User: The target is a ribosome-associated protein of the HPF/RaiA family from a Saprospiraceae bacterium, and the binder is a nanobody.

Target sequence: MMTVSIQSVHFDADQKLLNYIESKVQSLSRLLKGHKIHARIVLRLEKVSRIQDKIVEIIVDLPKKTCIAKSINKSFDKALAEALGSLKMQARKHMDKLQNE

Starting nanobody: QVQLVESGGGLVQAGGSLRLSCAASRRTLSSYVVAWFRQAPGKEREFVAKISKSGILVTYGDSVKGRFTISRDKGKNTVYLQMDSLKPEDTAVYYCAATTGGFTGSRPSEFDYWGQGTQVTVSS

The predicted pose of the binder on its target:
């Protein structure tokens, strides 16, 4: 069973964003079915750029590997989708390696 | 209306573990965000952990992160708080709280229903 801990750094994520995160992480749960995993998602607002200031970082501890993906975009929705896509690729490659040795 | 009942409290030595349970009388908790709070003597209630209605999202207070785990059973009738690596400063009355609202708040005012609490005492 997968759980996802959420941390919003110096702001409060609204319910719409939290609902979106919850729905999107289901694809990670399906990819890693049969394994107990815990994911951490860190949401940040940083004014490095006027346009792209929404940061999402996803950390997942798999057997023998910690996968990390981080993305910045103009919305948390897009940053999450990008980071999650990257994370799923890393996780799939690692899980395939473990199954094949 | 829902009445929450906590169980699993007790006396344990430092470094030990306890598992608390929270259930609603006559109802499931499937439509509720559920949280654990604790209150030590002379202190305000402190947020410990919360879990979303689906059981997927969780949030922890900084003082318990990495040591405590909140979860639901598959039927969503019961919410658990697994407490590992217990310290004397974890000594408190632990309260289960629930709301039909969102997963956004960690303050006691965000929660509509409360249990009577269960005592956890960690001896050195």
């Amino acid at each position: 069973m997968m759980t996802v801990s959420i941390q919003s750094v110096h702001f409060d994520a609204d319910q719409k964003l939290l609902n979106y995160i919850e729905s999107k992480v289901q694809s990670l749960s399906r990819l890693l079915k049969g394994h107990k995993i815990h994911a951490r998602i860190v949401l940040r607002l940083e004014k490095v750029s006027r346009i792209q200031d929404k940061i999402v970082e996803i950390i997942v501890d798999l057997p023998k590997k910690t996968c990390i993906a981080k993305s910045i975009n103009k919305s948390f929705d897009k940053a999450l989708a990008e980071a999650l896509g990257s994370l799923k690729m890393q996780a799939r490659k690692h899980m395939d390696k473990l199954q094949n040795e | 209306q829902v009445q929450l009942v906590e169980s699993g409290g007790g006396l344990v030595q430092a470094g030990g573990s306890l598992r608390l349970s929270c259930a609603a009388s006559r109802r499931t908790l499937s439509s509720y965000v559920v949280a654990w709070f604790r209150q030590a003597p002379g202190k305000e209630r402190e947020f410990v952990a919360k879990i979303s209605k689906s059981g997927i999202l969780v949030t922890y207070g900084d003082s318990v992160k990495g040591r405590f785990t909140i979860s639901r059973d598959k039927g969503k009738n019961t919410v658990y708080l697994q407490m590992d690596s217990l310290k004397p400063e974890d000594t408190a009355v632990y309260y289960c709280a629930a709301t039909t609202g969102g997963f956004t708040g960690s303050r006691p005012s965000e929660f509509d229903y409360w249990g009577q609490g269960t005592q956890v005492t960690v001896s050195s």

Where is the site?

Advisor: It spans a target strand around V4 to I6, a loop including D14, and a helix bearing Q15, L18 and E22. The nanobody, numbered sequentially along its chain, pairs backbones with that strand through I56 and V58 in CDR2, while its CDR3 meets Q15 and L18. All structures and binding outcomes here are computed, not measured.

User: The first trial changes G to K at position 102 and F to T at position 103, in the binder's CDR3. Is binding unchanged?

Advisor: No, predicted binding drops sharply, with no reliable complex. Binder G102 only grazes target Q15, whereas F103 hydrogen-bonds to Q15 through its backbone and rests against L18. Threonine plausibly covers that leucine poorly, though the lysine may also contribute.

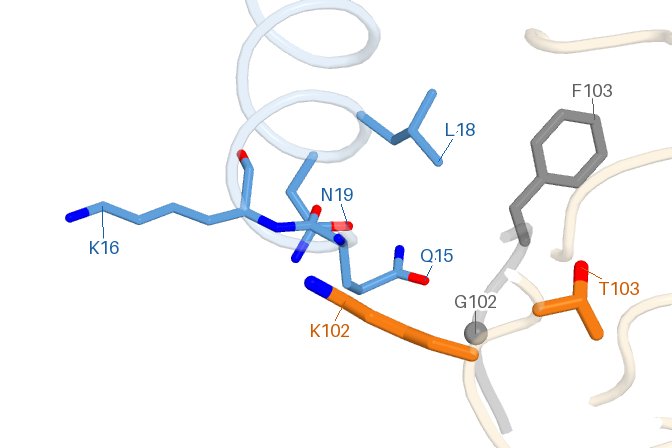
G to K at position 102 and F to T at position 103, overlaid on the earlier pose near Q15 and L18, with old side chains gray, new ones orange and target residues blue. Here and below, any dashes link polar atoms that lie close in one sampled model; the text goes by what most predictions agree on, which may be fewer bonds.

User: Would T to I at position 59, in CDR2, with T to S at position 104, in CDR3, disrupt binding?

Advisor: No, it greatly enhances predicted binding, and this becomes the incumbent. Isoleucine settles against target I6, which threonine only brushes, a sensible hydrophobic match. Serine gives up target L18 but keeps D14 and Q15, adding a backbone hydrogen bond to Q15. Binder I56 loses touch with target E22. Either mutation could drive the gain.

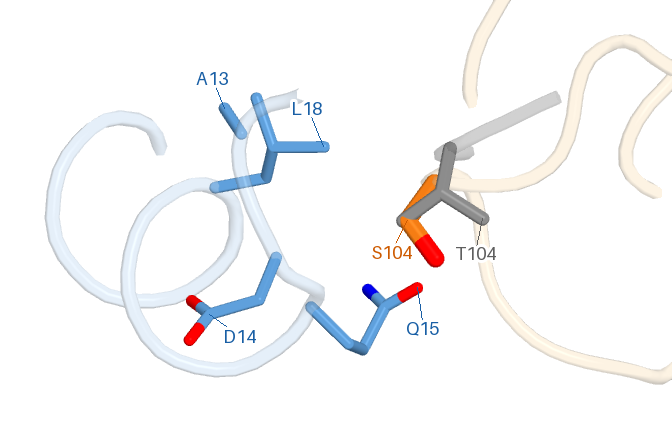
T to S at position 104, beside target D14, Q15 and L18.

User: Is I to D at position 56 with L to V at position 57, both in CDR2, better, worse or the same as the incumbent?

Advisor: Far worse, by prediction, with no dependable placement. Binder I56 pairs backbones with target V4, and L57 lies against V4, I6 and E22. Aspartate may be repelled by E22, and valine may be too short for the patch.

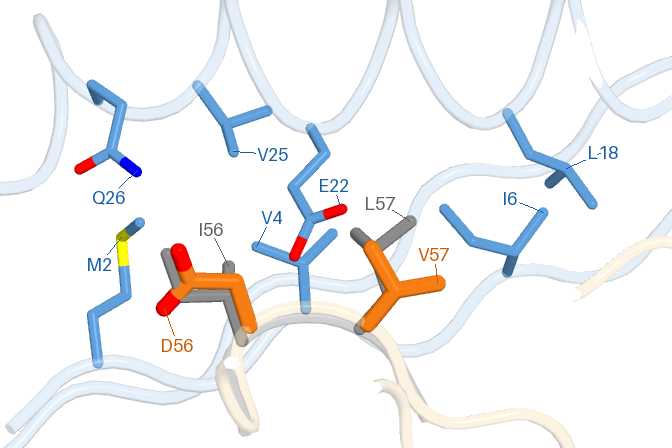
I to D at position 56 and L to V at position 57, overlaid on the earlier pose near target V4, I6 and E22.

User: Does G to L at position 102 with E to A at position 110, both in CDR3, give the target a stronger partner?

Advisor: Yes, a stronger one in the prediction, and both mutations carry forward. Leucine rests against target Q15, which glycine hardly reaches. Binder F103 regains target L18, while binder S52 loses a hydrogen bond to E22. Position 110 makes no lasting contact either way, so leucine is the likelier contributor, though it is not isolated.

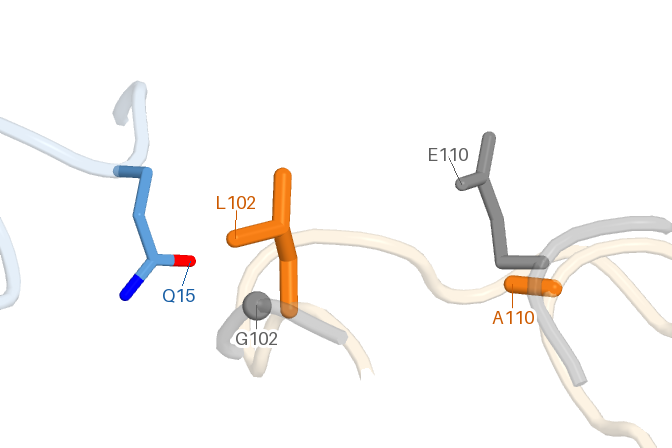
G to L at position 102 and E to A at position 110, with target Q15.

User: Which direction does binding move with L to I at position 57 and I to T at position 59?

Advisor: Steeply downward in the prediction, leaving no trustworthy arrangement. Binder L57 nestles among target V4, I6, L18 and E22, and isoleucine, branching nearer the backbone, may fit badly there. Threonine also undoes the hydrophobic match with I6, but the starting design docks with it, casting suspicion on position 57.

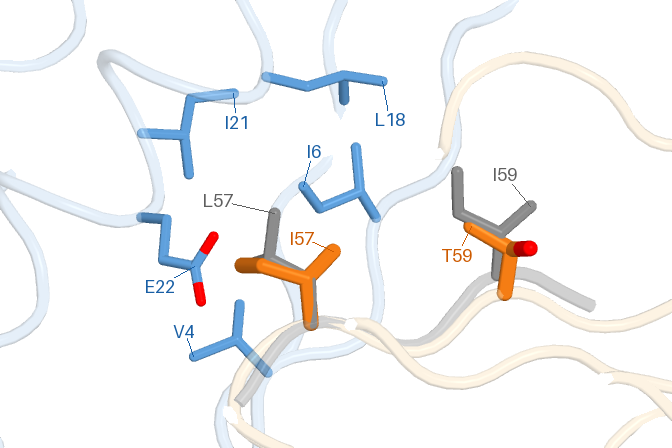
L to I at position 57 and I to T at position 59, near target V4, I6 and L18.

User: Rate L to Y at position 57 with L to F at position 102 as positive, negative or null for affinity.

Advisor: Strongly negative, most likely, as no convincing complex is predicted. Aromatic rings replace the leucine in the target's V4, I6 and L18 patch and the one against Q15. Crowding at either place could be responsible.

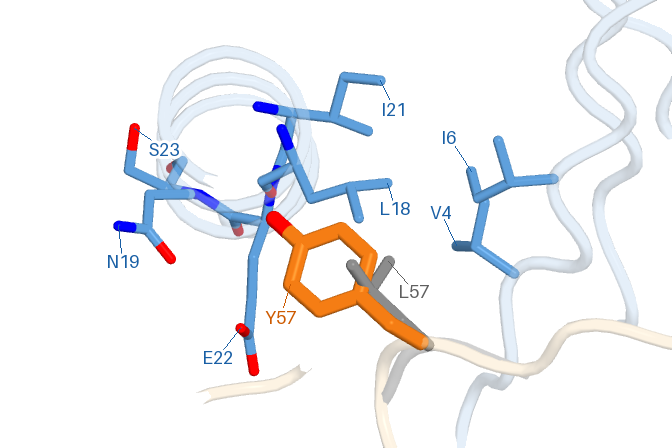
L to Y at position 57, overlaid on the earlier pose among target V4, I6, L18 and E22.

User: Do I to H at position 56 and V to E at position 58 leave binding unchanged?

Advisor: No, predicted binding falls steeply and the placement becomes uncertain. Both original residues pair with the target strand, and binder V58 also contacts S5. Those hydrogen bonds use the backbone, but isoleucine and valine favor strand geometry, which their polar replacements may support less well.

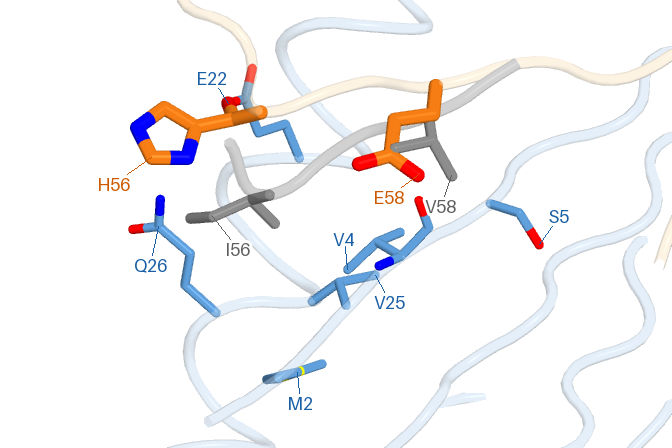
I to H at position 56 and V to E at position 58, near target V4, S5 and E22.

User: Would F to L at position 103 with S to H at position 104 disrupt binding?

Advisor: Yes, predicted binding weakens. Leucine preserves the backbone bond to target Q15 and the contact with L18. Histidine keeps its backbone bond to Q15 but loses serine's additional hydrogen bond and close fit there. That may explain the decline, although leucine also offers less surface than phenylalanine.

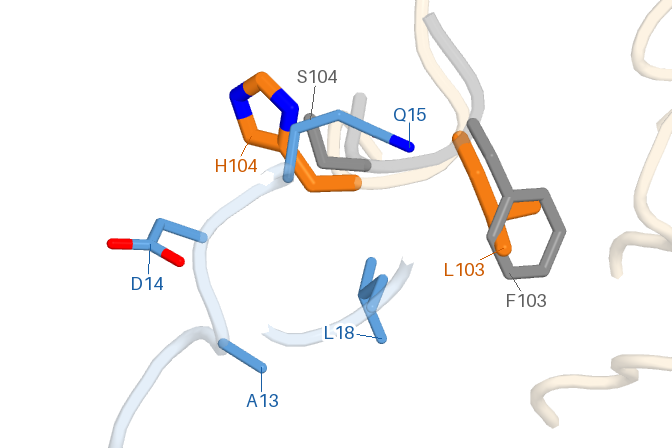
F to L at position 103 and S to H at position 104, beside target Q15 and L18.

User: Is I to F at position 59 with S to G at position 104 better, worse or the same?

Advisor: Much worse, with no credible complex predicted. Glycine removes the hydroxyl beside target Q15 and may loosen CDR3, while phenylalanine could be too bulky where isoleucine meets target I6.

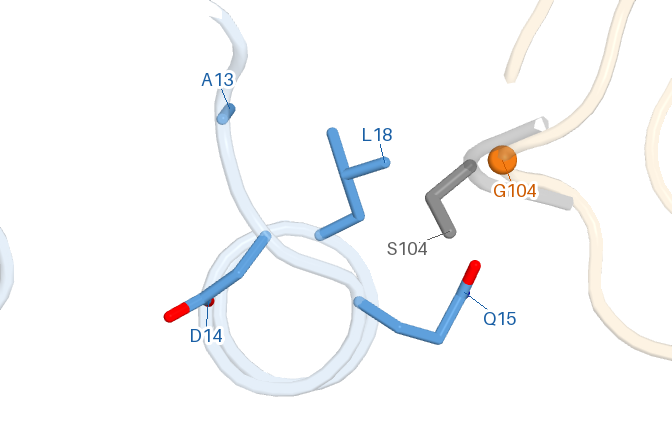
S to G at position 104, near target D14 and Q15.

User: Does L to G at position 102 with S to N at position 104 make a stronger partner?

Advisor: No, a weaker one is predicted. Glycine again just skims target Q15, and asparagine touches Q15 without serine's hydrogen bonds. Binder L57 also loses target L18, though binder S52 recovers its bond to E22. The looser hold on Q15 plausibly matters.

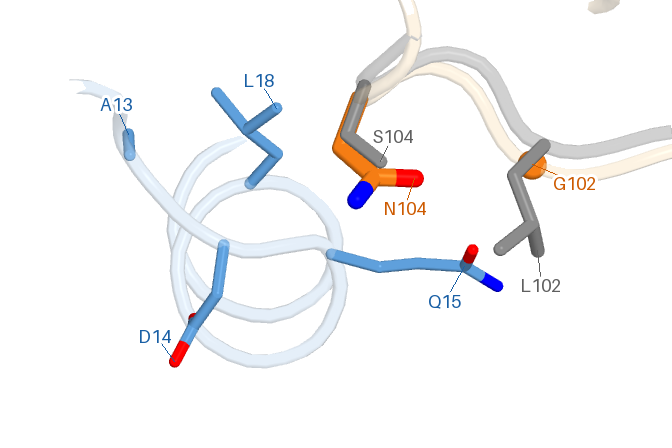
L to G at position 102 and S to N at position 104, around target Q15.

User: Which way does binding move with I to Y at position 56 and L to T at position 102?

Advisor: Far downward, and the modelled docking is unreliable. Tyrosine puts a large ring where binder I56 pairs with target V4, and threonine offers Q15 less nonpolar surface than leucine. Even glycine at position 102 permits docking, so tyrosine is the stronger suspect.

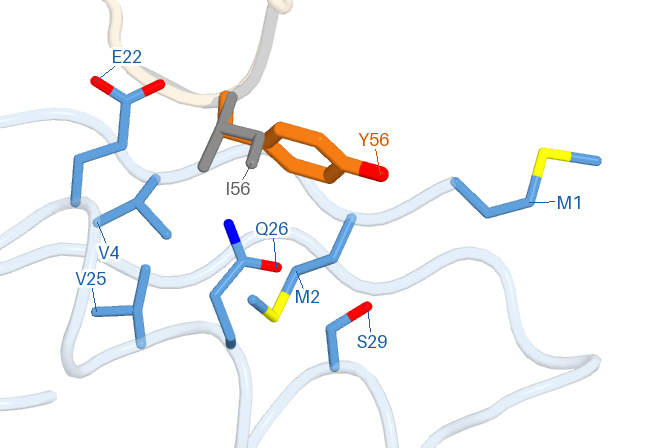
I to Y at position 56, overlaid on the earlier pose near target M2, V4 and V25.

User: Rate V to L at position 58, in CDR2, with G to E at position 105, in CDR3, for affinity.

Advisor: Positive, most likely, and this predicted gain makes it the incumbent. Leucine keeps the backbone bonds to target V4 and I6 and extends side-chain contact from S5 to T3 and V4. Binder I59 now meets target L18. Position 105 has no persistent contact before or after, so broader strand coverage is the likelier explanation, though unproven.

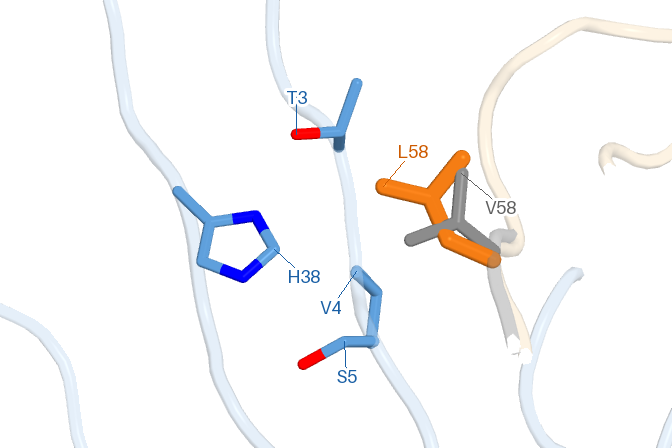
V to L at position 58, against target T3, V4 and S5.

User: Is binding unchanged by I to S at position 56 with S to N at position 104?

Advisor: No, predicted binding plunges, with no settled complex. Asparagine alters the residue bonded to target Q15, but an earlier variant docks with it. That points toward serine at position 56, which may support pairing with target V4 less well than isoleucine.

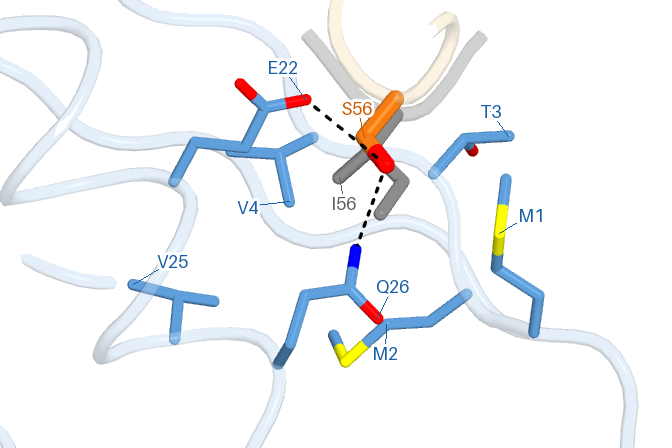
I to S at position 56, near target V4, E22 and V25.

User: Would S to G at position 52 with S to P at position 54, both in CDR2, disrupt binding?

Advisor: Yes, severely, and the prediction yields no firm placement. Binder S52 only brushes target E22, but S54 hydrogen-bonds to it. Proline has neither a hydroxyl nor a backbone NH to offer that carboxylate, and either mutation could reshape the loop.

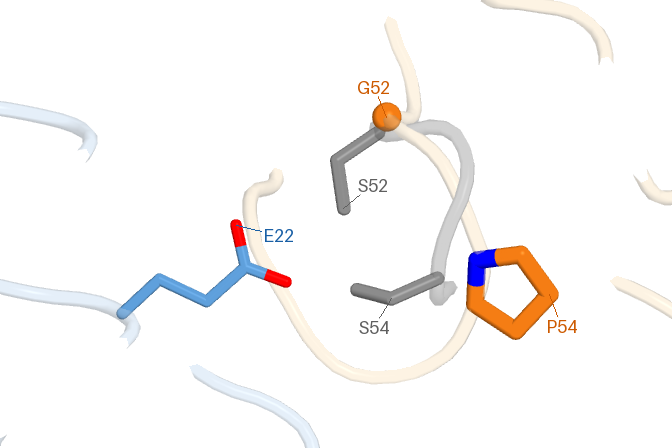
S to G at position 52 and S to P at position 54, overlaid on the earlier pose beside target E22.

User: Is S to F at position 54 with I to L at position 56 better, worse or the same?

Advisor: Far worse in the prediction, without a believable complex. Phenylalanine removes the hydroxyl that can bond to target E22, and leucine changes the branching of the residue paired with V4. Their effects cannot be separated.

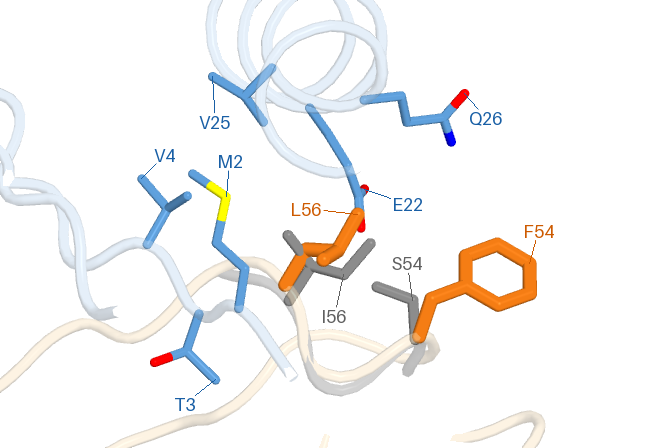
S to F at position 54 and I to L at position 56, near target V4 and E22.

User: Does L to I at position 58 with S to N at position 104 give the target a stronger partner?

Advisor: No, the predicted partner is weaker. Isoleucine retains the strand pairing and target T3 and S5, but loses side-chain contact with V4. Asparagine keeps the backbone bond to Q15 but not serine's additional one. Both losses could count, despite binder I56 regaining target E22.

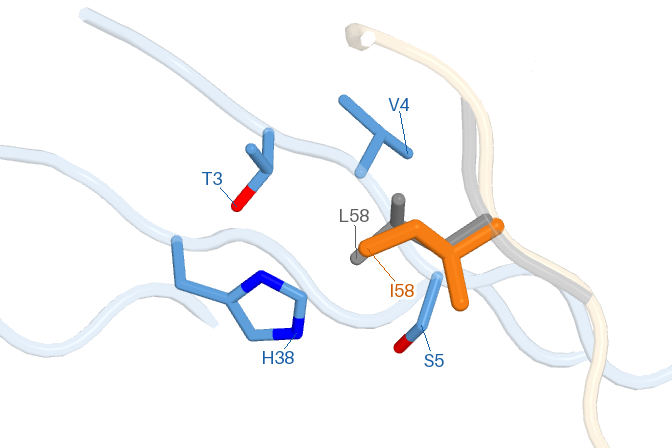
L to I at position 58, beside target T3, V4 and S5.

User: Where does binding go with L to H at position 57 and I to M at position 59?

Advisor: Sharply downward, with no dependable complex predicted. Histidine brings a polar ring to the largely hydrophobic target patch around V4, I6 and L18, probably a poor match. Methionine's effect on the contact between binder I59 and target L18 is unresolved.

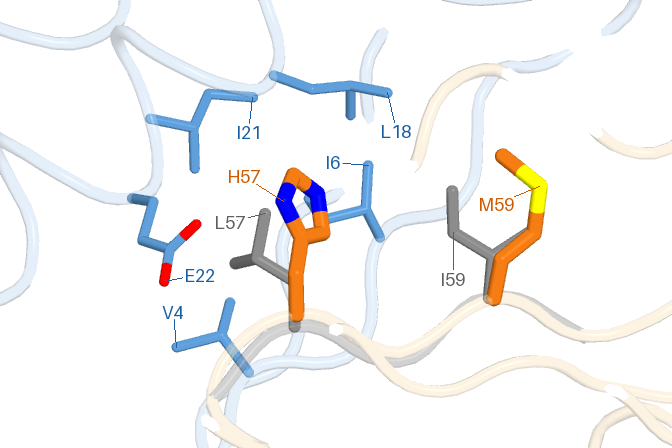
L to H at position 57 and I to M at position 59, overlaid on the earlier pose near target V4, I6 and L18.

User: Rate L to I at position 58 with I to Q at position 59 for affinity.

Advisor: Negative, most likely, in the prediction. Isoleucine again loses side-chain contact with target V4, while binder I56 picks up E22. Glutamine touches target I6 instead of L18, and its polar amide may suit that hydrophobic surface less well.

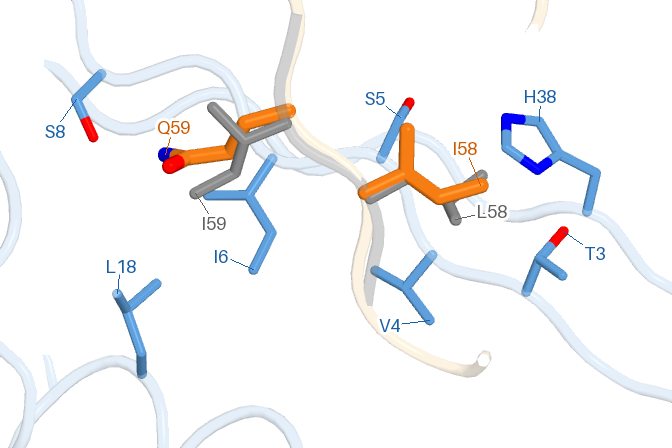
L to I at position 58 and I to Q at position 59, near target V4, I6 and L18.

User: Do L to Y at position 57 and F to L at position 103 leave binding unchanged?

Advisor: No, predicted binding falls heavily, with no reliable docking. Leucine at position 103 keeps target Q15 and L18 in an earlier trial, so the likelier cause is tyrosine crowding the space binder L57 fills between target V4, I6, L18 and E22.

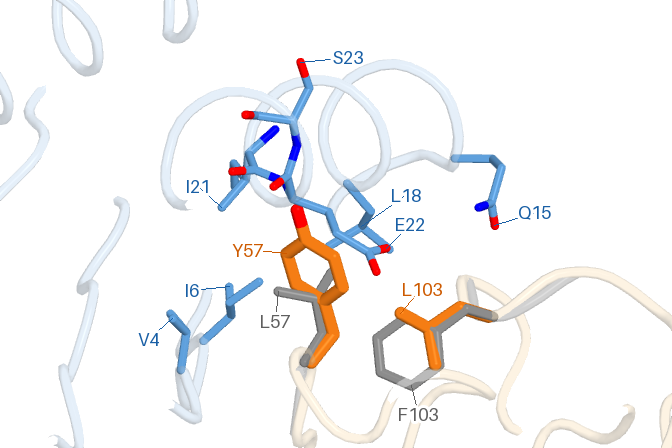
L to Y at position 57 and F to L at position 103, overlaid on the earlier pose near target V4, Q15 and L18.

User: Which design is best overall?

Advisor: The incumbent carrying L58, I59, L102, S104, E105 and A110. It is predicted to bind far better than the start, with a confidently modelled interface where framework K65 also touches target Q7.

Final sequence: QVQLVESGGGLVQAGGSLRLSCAASRRTLSSYVVAWFRQAPGKEREFVAKISKSGILLIYGDSVKGRFTISRDKGKNTVYLQMDSLKPEDTAVYYCAATTGLFSESRPSAFDYWGQGTQVTVSS

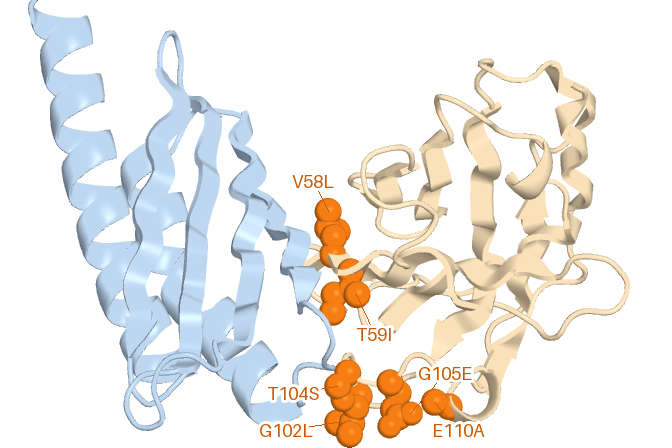
The whole final complex, with the target pale blue, the binder pale orange and side chains that differ from the start as orange spheres.

User: What does this target want from a binder?

Advisor: The predictions favor a CDR2 that pairs with the target strand at V4 and I6 and covers the adjoining hydrophobic patch. That means isoleucine at binder position 56, leucines at 57 and 58, and isoleucine at 59, with serine at 54 bonding to target E22. In CDR3, they favor leucine at 102 against Q15, phenylalanine at 103 against L18, and a small hydrogen-bonding serine at 104 beside Q15. Binder E105 and A110 have no demonstrated interface role.

Because mutations come in pairs, individual preferences remain inferences. Still, the predictions argue against replacing binder S54, I56 or L57, even with similar residues at 56 and 57, against charged or polar side chains along the paired strand, and against glycine, asparagine or histidine at 104.